Biochemist: The target is a gammaproteobacterial protein containing a histidine kinase dimerization/phospho-acceptor domain: TRHLQDQLARHERLSSLGRMVASLAHQIRTPLSAALIYASHLTDEQLPAATHQRFAGRLKERLHELEHQVRDMLVFARGELPLTDRVTPGM

The starting nanobody, numbered sequentially, is: EVQLVESGGGLVQAGGSLRLFCAASGFVSSLAILAWLRQAPGKRREWVALIDPDGDTDYADSVKDRFTISRDNAKNTVSLQMNSLKPEDTAIYFCARFEPGGRVLWGQGTQVTVSS

Here is the predicted structure of the unmutated complex.
Amino acid sequence: TRHLQDQLARHERLSSLGRMVASLAHQIRTPLSAALIYASHLTDEQLPAATHQRFAGRLKERLHELEHQVRDMLVFARGELPLTDRVTPGM
Amino acid sequence: EVQLVESGGGLVQAGGSLRLFCAASGFVSSLAILAWLRQAPGKRREWVALIDPDGDTDYADSVKDRFTISRDNAKNTVSLQMNSLKPEDTAIYFCARFEPGGRVLWGQGTQVTVSS
Repeated sequence: TRHLQDQLARHERLSSLGRMVASLAHQIRTPLSAALIYASHLTDEQLPAATHQRFAGRLKERLHELEHQVRDMLVFARGELPLTDRVTPGM
Repeated sequence: EVQLVESGGGLVQAGGSLRLFCAASGFVSSLAILAWLRQAPGKRREWVALIDPDGDTDYADSVKDRFTISRDNAKNTVSLQMNSLKPEDTAIYFCARFEPGGRVLWGQGTQVTVSS
């Protein structure tokens, strides 16, 4: 009984870690995808001049968001690495 | 060929509201950046609002807190809710889709006239 409860808890921690990794990957992909679209239009000669400054500003903003998210991931990874057997449900 | 069709424009009194819609006639990407721009007579075309694929939005200062852009990827539509309309909002409103890969789709425009 106690052995079974320990096995269920370990499985739950591994499942939670998997969901956490997927969430982090999504967080990076979101601003990256937007930034790539802005960048692709900025290199196109057909982009209307009225939109150029706005797109450049949006690109910069999305890259800053990406930078912050990567930094947060590195802080998380350092905390996770020293305490790799500790996974908090609902994180 | 894919076309964007705007609707919902018209004549409204100051302080009123309108909701613009823009629909694509064919296949478009859910990853496009969607936007509304406007052009008043004798003035340059200006940005009104945009919305990223993840739903993040940006607005011109002149319309912030009065206008709301929304997207519905299932129906391939973008809308613009315009509240507290002012005569200065009178313009032809255009929707645009900035597709992945560089393709840009424009609507023909819909007139919004705000009378005092």

Where does it sit?

Structural biologist: Across a mostly helical surface. The binder's CDR2 aspartates face target R54, R58 and R62, its CDR1 meets target I37 and Y38, and its CDR3 reaches target H41 and F55. Its framework W106 touches the target's loop at P48. Every structure and binding verdict here is computed, not measured.

Biochemist: Would the binder edits D54E, P100A and V104T help or hurt?

Structural biologist: Help, by prediction, so this mutant becomes the incumbent. In CDR3, A100 settles against target I37, and T104's hydroxyl hydrogen-bonds to target H41, which valine only grazes. In CDR2, E54 keeps touching target T30 but loses the salt bridge to R62. The gains may outweigh that loss, though no edit is isolated.

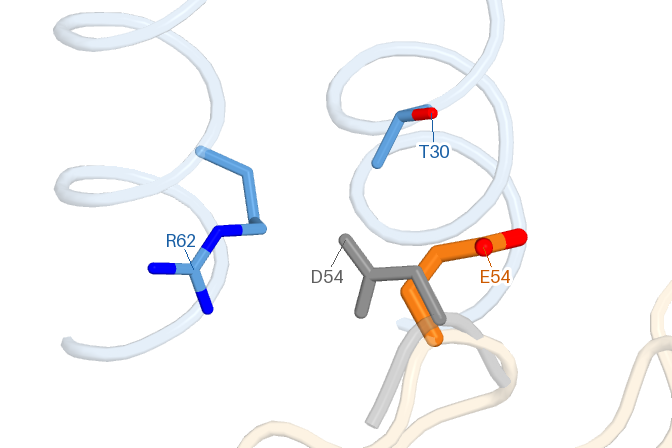
D54E near target T30 and R62, with the old side chain gray, the new one orange and target residues blue. Here and below, any dashes link polar atoms that lie close in one sampled model; some don't hold up in repeat predictions, and the text doesn't count them.

Biochemist: Are L50V, F98L and E99L together harmful or helpful?

Structural biologist: Harmful, the prediction says. The shorter V50 in CDR2 loses target R54 and R58, while L98 keeps target H41 and F55 but releases L47. L99 retains the backbone hydrogen bond to target H41, but binder T104 loses its own. Thinner packing may be responsible.

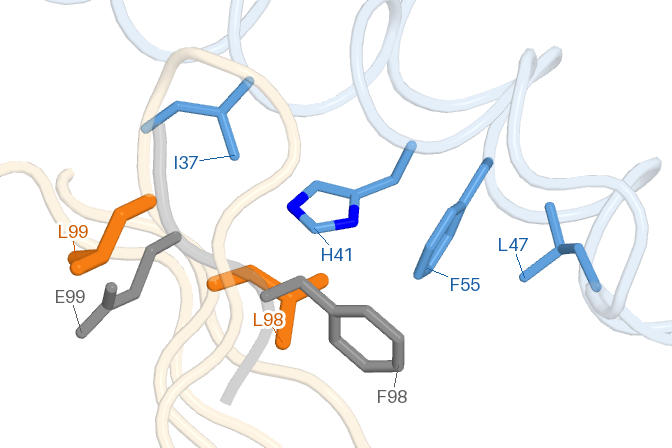
F98L and E99L with target I37, H41, L47 and F55.

Biochemist: Is the L50Y, E54N, Y59S mutant a poorer binder than the incumbent?

Structural biologist: Yes, it is predicted to be poorer. Y50 trades target R54 and R58 for Y38 and F55, N54 hydrogen-bonds to target E65, and S59, like the tyrosine, hardly reaches the target. Binder D52 loses its salt bridge to target R58, so the bulky ring may disturb its neighbours.

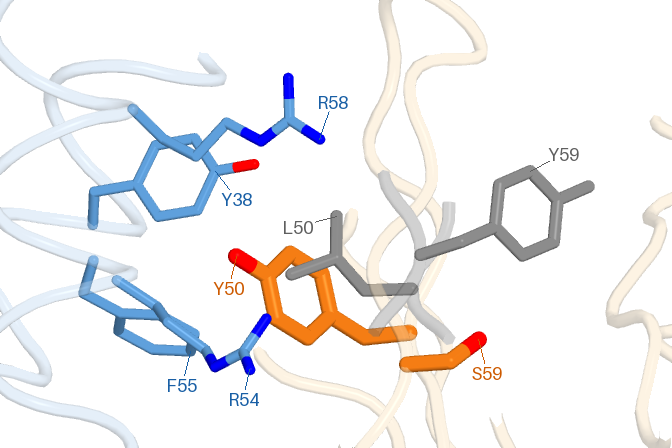
L50Y and Y59S with target Y38, R54, F55 and R58.

Biochemist: Characterise the effect of F98L alone.

Structural biologist: Favourable: modelled binding improves, and this is the new incumbent. Leucine keeps target H41 and F55, while binder W47 picks up target L47, which the phenylalanine gives up, and P48. Other contacts come and go, but a smaller hydrophobe may let the surfaces settle together better.

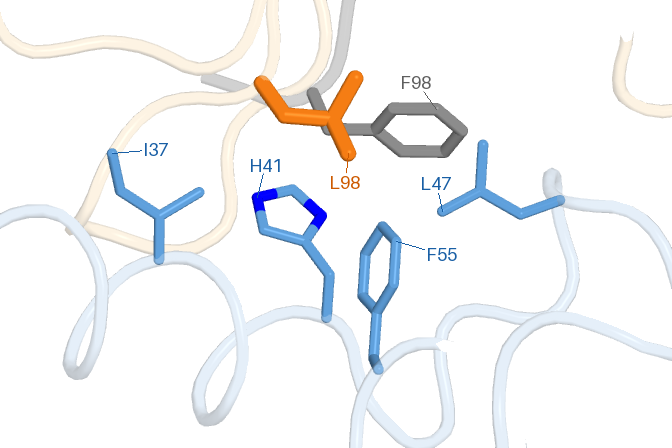
F98L with target I37, H41, L47 and F55.

Biochemist: If we introduced A32P, L50M and E99D, should we expect improvement?

Structural biologist: No, expect no meaningful change, so the incumbent stays. Flexible, nonpolar M50 covers target F55 and R58 as leucine does. Position 32 in CDR1 still only brushes target I37, and D99 preserves the backbone bond to target H41.

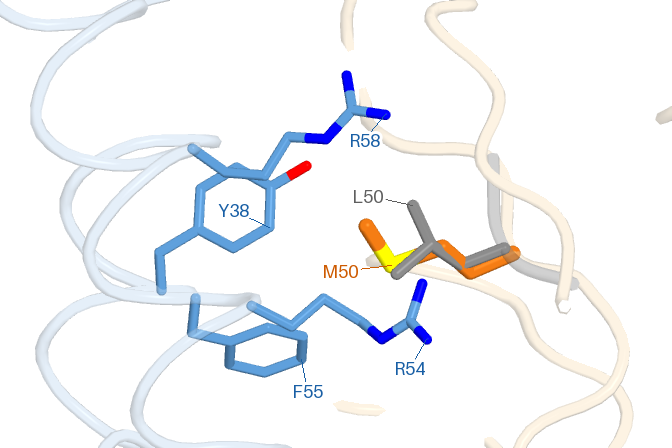
L50M with target Y38, R54, F55 and R58.

Biochemist: Would L50V by itself help or hurt?

Structural biologist: It is predicted to hurt badly, leaving no reliable binding arrangement. Leucine rests against target F55 and R58, and valine, one carbon shorter, may not span that gap in the incumbent's pose.

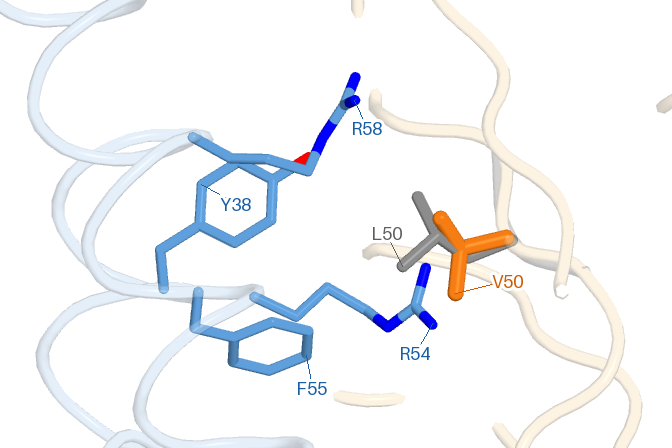
L50V, overlaid on the earlier pose, with target Y38, R54, F55 and R58.

Biochemist: Is S29D harmful or helpful?

Structural biologist: Neither, by prediction, and it is not kept. This CDR1 serine has no steady partner, and aspartate only skims target R29. The position seems too peripheral for the charge to matter.

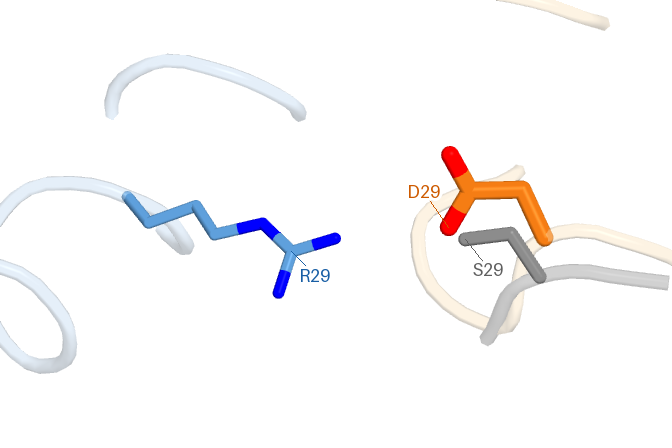
S29D beside target R29.

Biochemist: Does the P53L, E99L, T104V mutant bind more poorly than the incumbent?

Structural biologist: Yes, in the model. The pose shifts, and L53 in CDR2 adds packing and a backbone hydrogen bond to target Y38, alongside proline's contacts with A34 and I37. L99 keeps its backbone bond, but V104 cannot make threonine's hydrogen bonds to target H41 and D44. Binder W47 also loses target T51 and R54. Those losses may outweigh the gain.

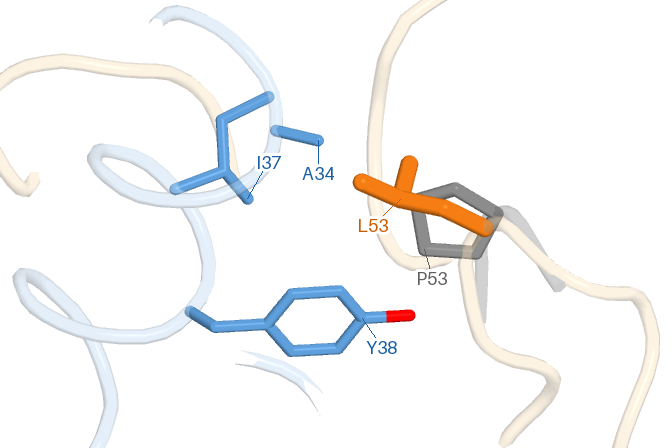
P53L with target A34, I37 and Y38, the old binder overlaid on the new pose.

Biochemist: How would you characterise L50F, Y59H and R103L?

Structural biologist: Neutral: predicted binding is essentially unaltered, and the incumbent stands. F50 adds target Y38 and R54 to leucine's contacts, but binder W47 loses target L47, P48 and T51, perhaps cancelling the benefit. Positions 59 and 103 remain at the fringe.

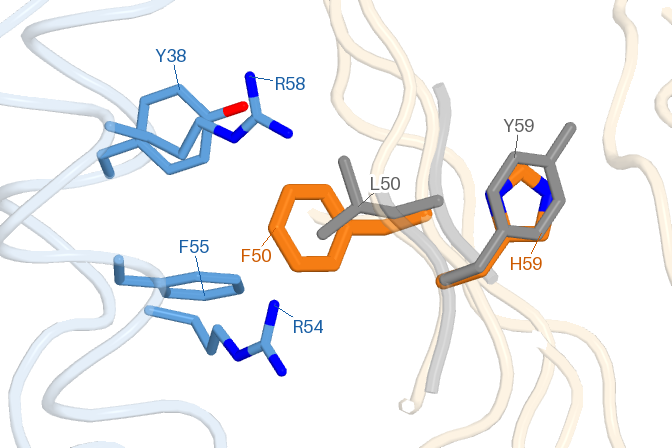
L50F and Y59H with target Y38, R54, F55 and R58.

Biochemist: Should we expect L98Q to improve the binder?

Structural biologist: No, expect a steep decline, with no convincing pose. Leucine lies against the rings of target H41 and F55, where a polar amide would probably shed water without adequate compensation.

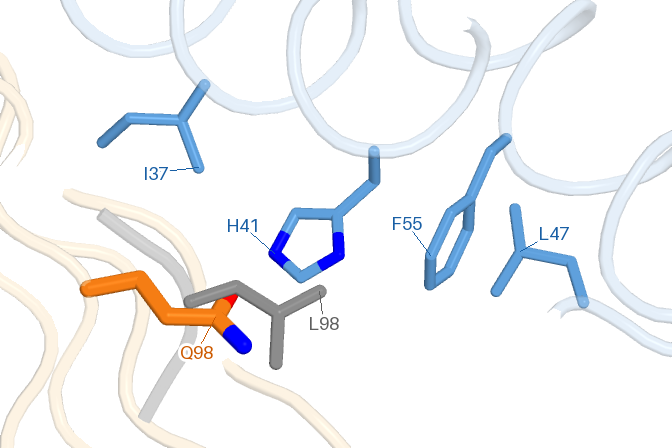
L98Q with target I37, H41, L47 and F55.

Biochemist: Would D56T, D58Y and Y59F help or hurt?

Structural biologist: Hurt, according to the model. T56 swaps a salt bridge with target R62 for a hydrogen bond to R58. Y58 gives up the bridge to target R54 and lies against A50 and T51, while F59 has no steady contact. Removing two acids beside these arginines may be costly, but the pose also shifts, obscuring the cause.

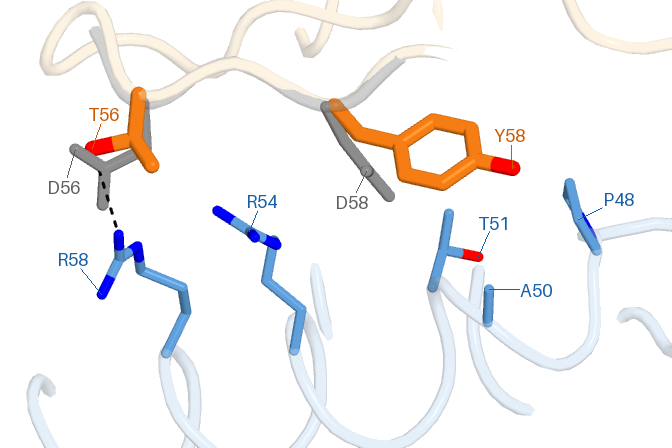
D58Y and D56T with target A50, T51, R54 and R58, the old binder overlaid on the new pose.

Biochemist: Is L98H harmful or helpful?

Structural biologist: Very harmful, by prediction: no dependable pose emerges. Histidine offers a ring, as the original phenylalanine does, but a polar one. The patch at target H41 and F55 seems to need hydrophobicity more than aromaticity.

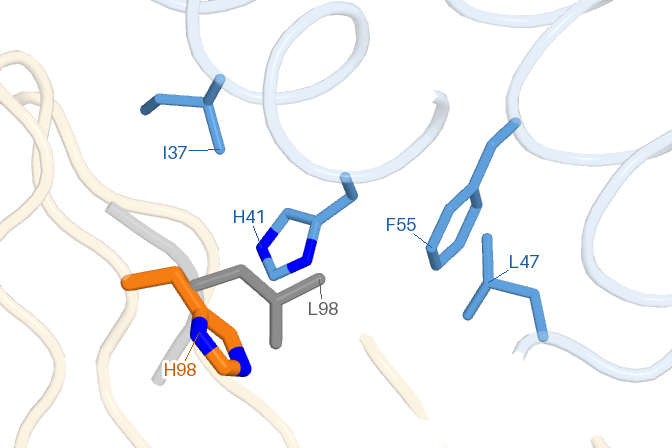
L98H with target I37, H41, L47 and F55.

Biochemist: Is the L50V, P53L, D58I mutant poorer than the incumbent?

Structural biologist: No, it is predicted to bind better and takes over as incumbent. In a shifted pose, V50 keeps target F55, and L53 adds packing and a backbone bond to target Y38. I58 replaces the salt bridge to target R54 with nonpolar contact against R54 and T51, and binder I33 gains target F55. L50V alone is very damaging, so its companions presumably create a fit that accommodates valine.

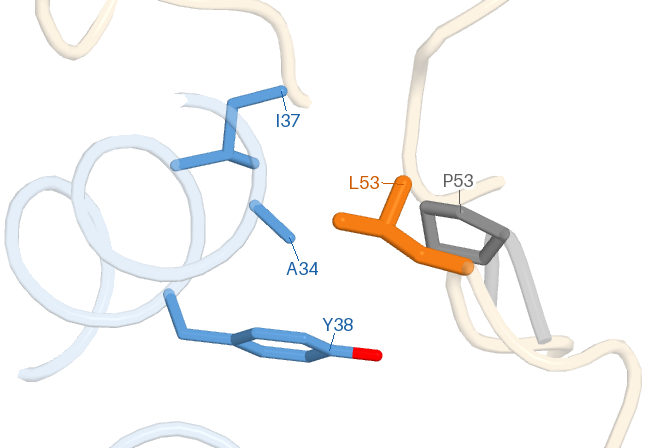
P53L with target A34, I37 and Y38, the old binder overlaid on the new pose.

Biochemist: Characterise the effect of L98E.

Structural biologist: Strongly unfavourable: predicted binding suffers, and the model cannot place the binder confidently. Replacing leucine against target H41 and F55 probably buries a charge, echoing the trouble with glutamine and histidine.

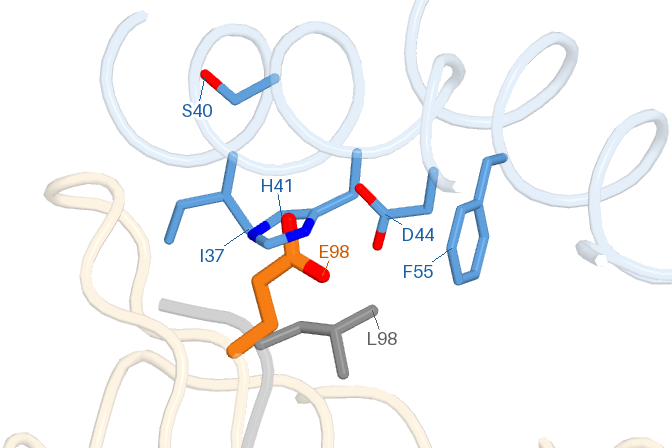
L98E, overlaid on the earlier pose, with target H41, D44 and F55.

Biochemist: If we introduced only E99L, should we expect improvement?

Structural biologist: No, expect much the same binding, so glutamate stays. The hydrogen bond to target H41 involves the backbone and survives the swap, which probably explains the tolerance.

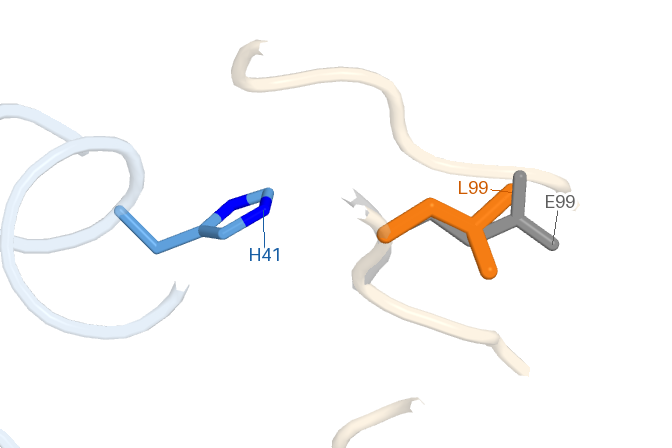
E99L beside target H41.

Biochemist: Would V50L, T57R and E99L help or hurt?

Structural biologist: Hurt considerably, the model suggests. L50 still touches target F55, L99 keeps its backbone bond, and R57 finds no steady partner where threonine grazes target R54. Binder D52 loses its bridge to that arginine, and binder W47 loses target Q46 and L47. Since E99L alone is neutral, suspicion falls on leucine crowding the shifted pose or on added positive charge near the target's arginines.

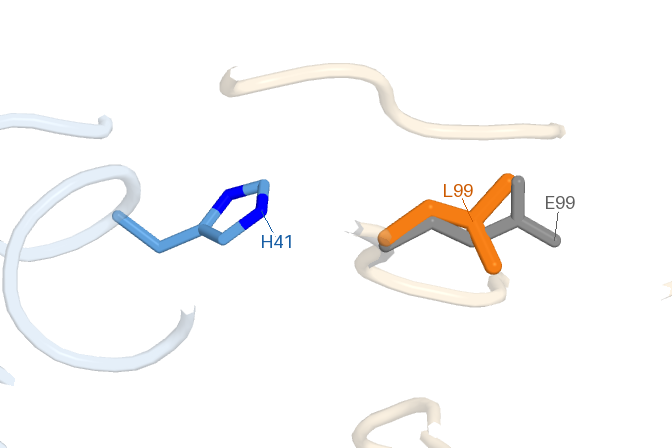
E99L with target H41.

Biochemist: Are D52T, E54L and G101Q harmful or helpful?

Structural biologist: Severely harmful, by prediction, with no trustworthy pose. In the incumbent, D52 bridges target R54 and R58, while E54 bridges target R58 and R62 and hydrogen-bonds to Y38. Losing both acids is the likely cause, though the edit at G101, which only brushes target S40, may contribute.

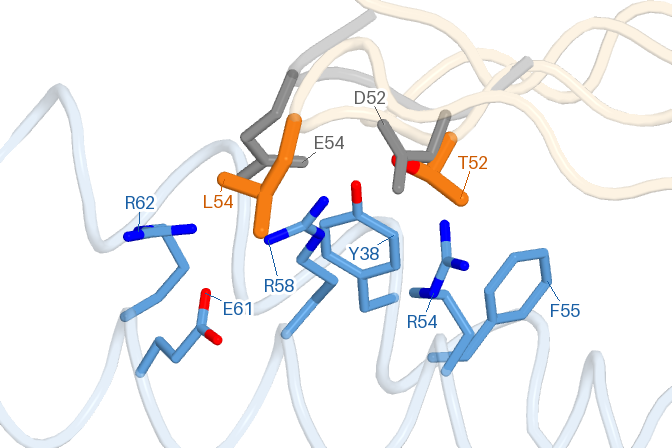
E54L and D52T, overlaid on the earlier pose, with target Y38, R54, R58 and R62.

Biochemist: Is the I58Y, L98I, T104Y mutant a poorer binder than the incumbent?

Structural biologist: Yes, far poorer in the model, which finds no credible pose. Tyrosines replace I58, against target T51 and R54, and T104, now only lightly touching target H41 and D44. Isoleucine alters the shape facing target H41 and F55. Bulk or branching could be responsible, but the edits cannot be separated.

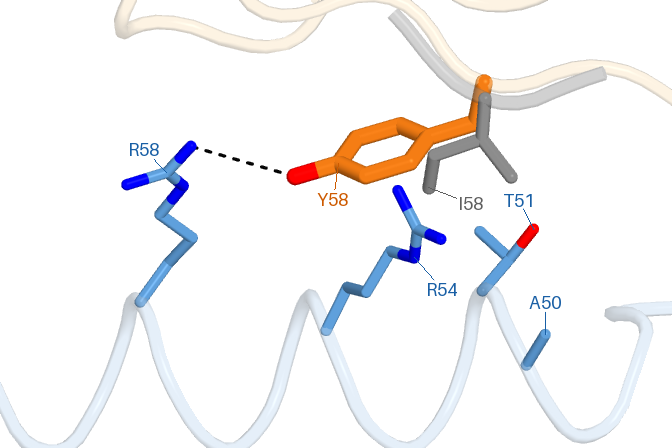
I58Y with target A50, T51, R54 and R58.

Biochemist: Which design comes out best?

Structural biologist: The one carrying L50V, P53L, D54E, D58I, F98L, P100A and V104T. Its predicted binding is far better than the starting design's, with moderate confidence in the interface: EVQLVESGGGLVQAGGSLRLFCAASGFVSSLAILAWLRQAPGKRREWVAVIDLEGDTIYADSVKDRFTISRDNAKNTVSLQMNSLKPEDTAIYFCARLEAGGRTLWGQGTQVTVSS

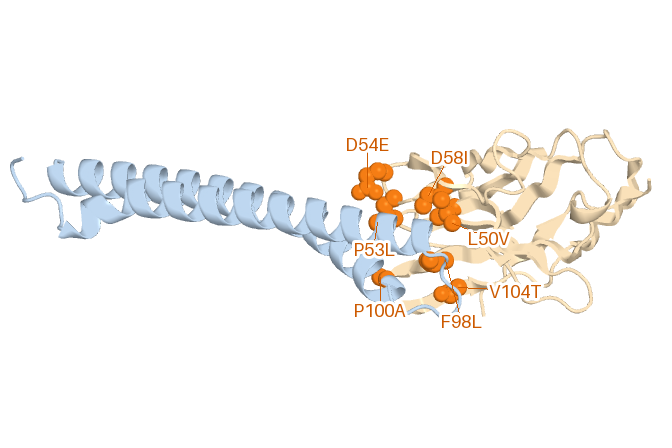
The final complex, with the target pale blue, the binder pale orange and changed side chains as orange spheres.

Biochemist: What does this target want from a binder?

Structural biologist: The predictions favour hydrophobic cover for its helices, bordered by acids. Binder L31, I33 and L53 cover the patch around target I37 and Y38, while binder D52, E54 and D56 engage target R54, R58 and R62. Binder W47 holds the target's loop, and I58 rests on target T51 and R54.

At binder position 98, against target H41 and F55, they favour leucine over phenylalanine and reject the polar or charged replacements tried. Position 50 needs a nonpolar side chain sized to the pose, with valine suiting only the shifted fit. Position 99 contributes through its backbone and tolerates change. They also argue against stripping acids in pairs from CDR2, or assuming an edit behaves the same once its neighbours change.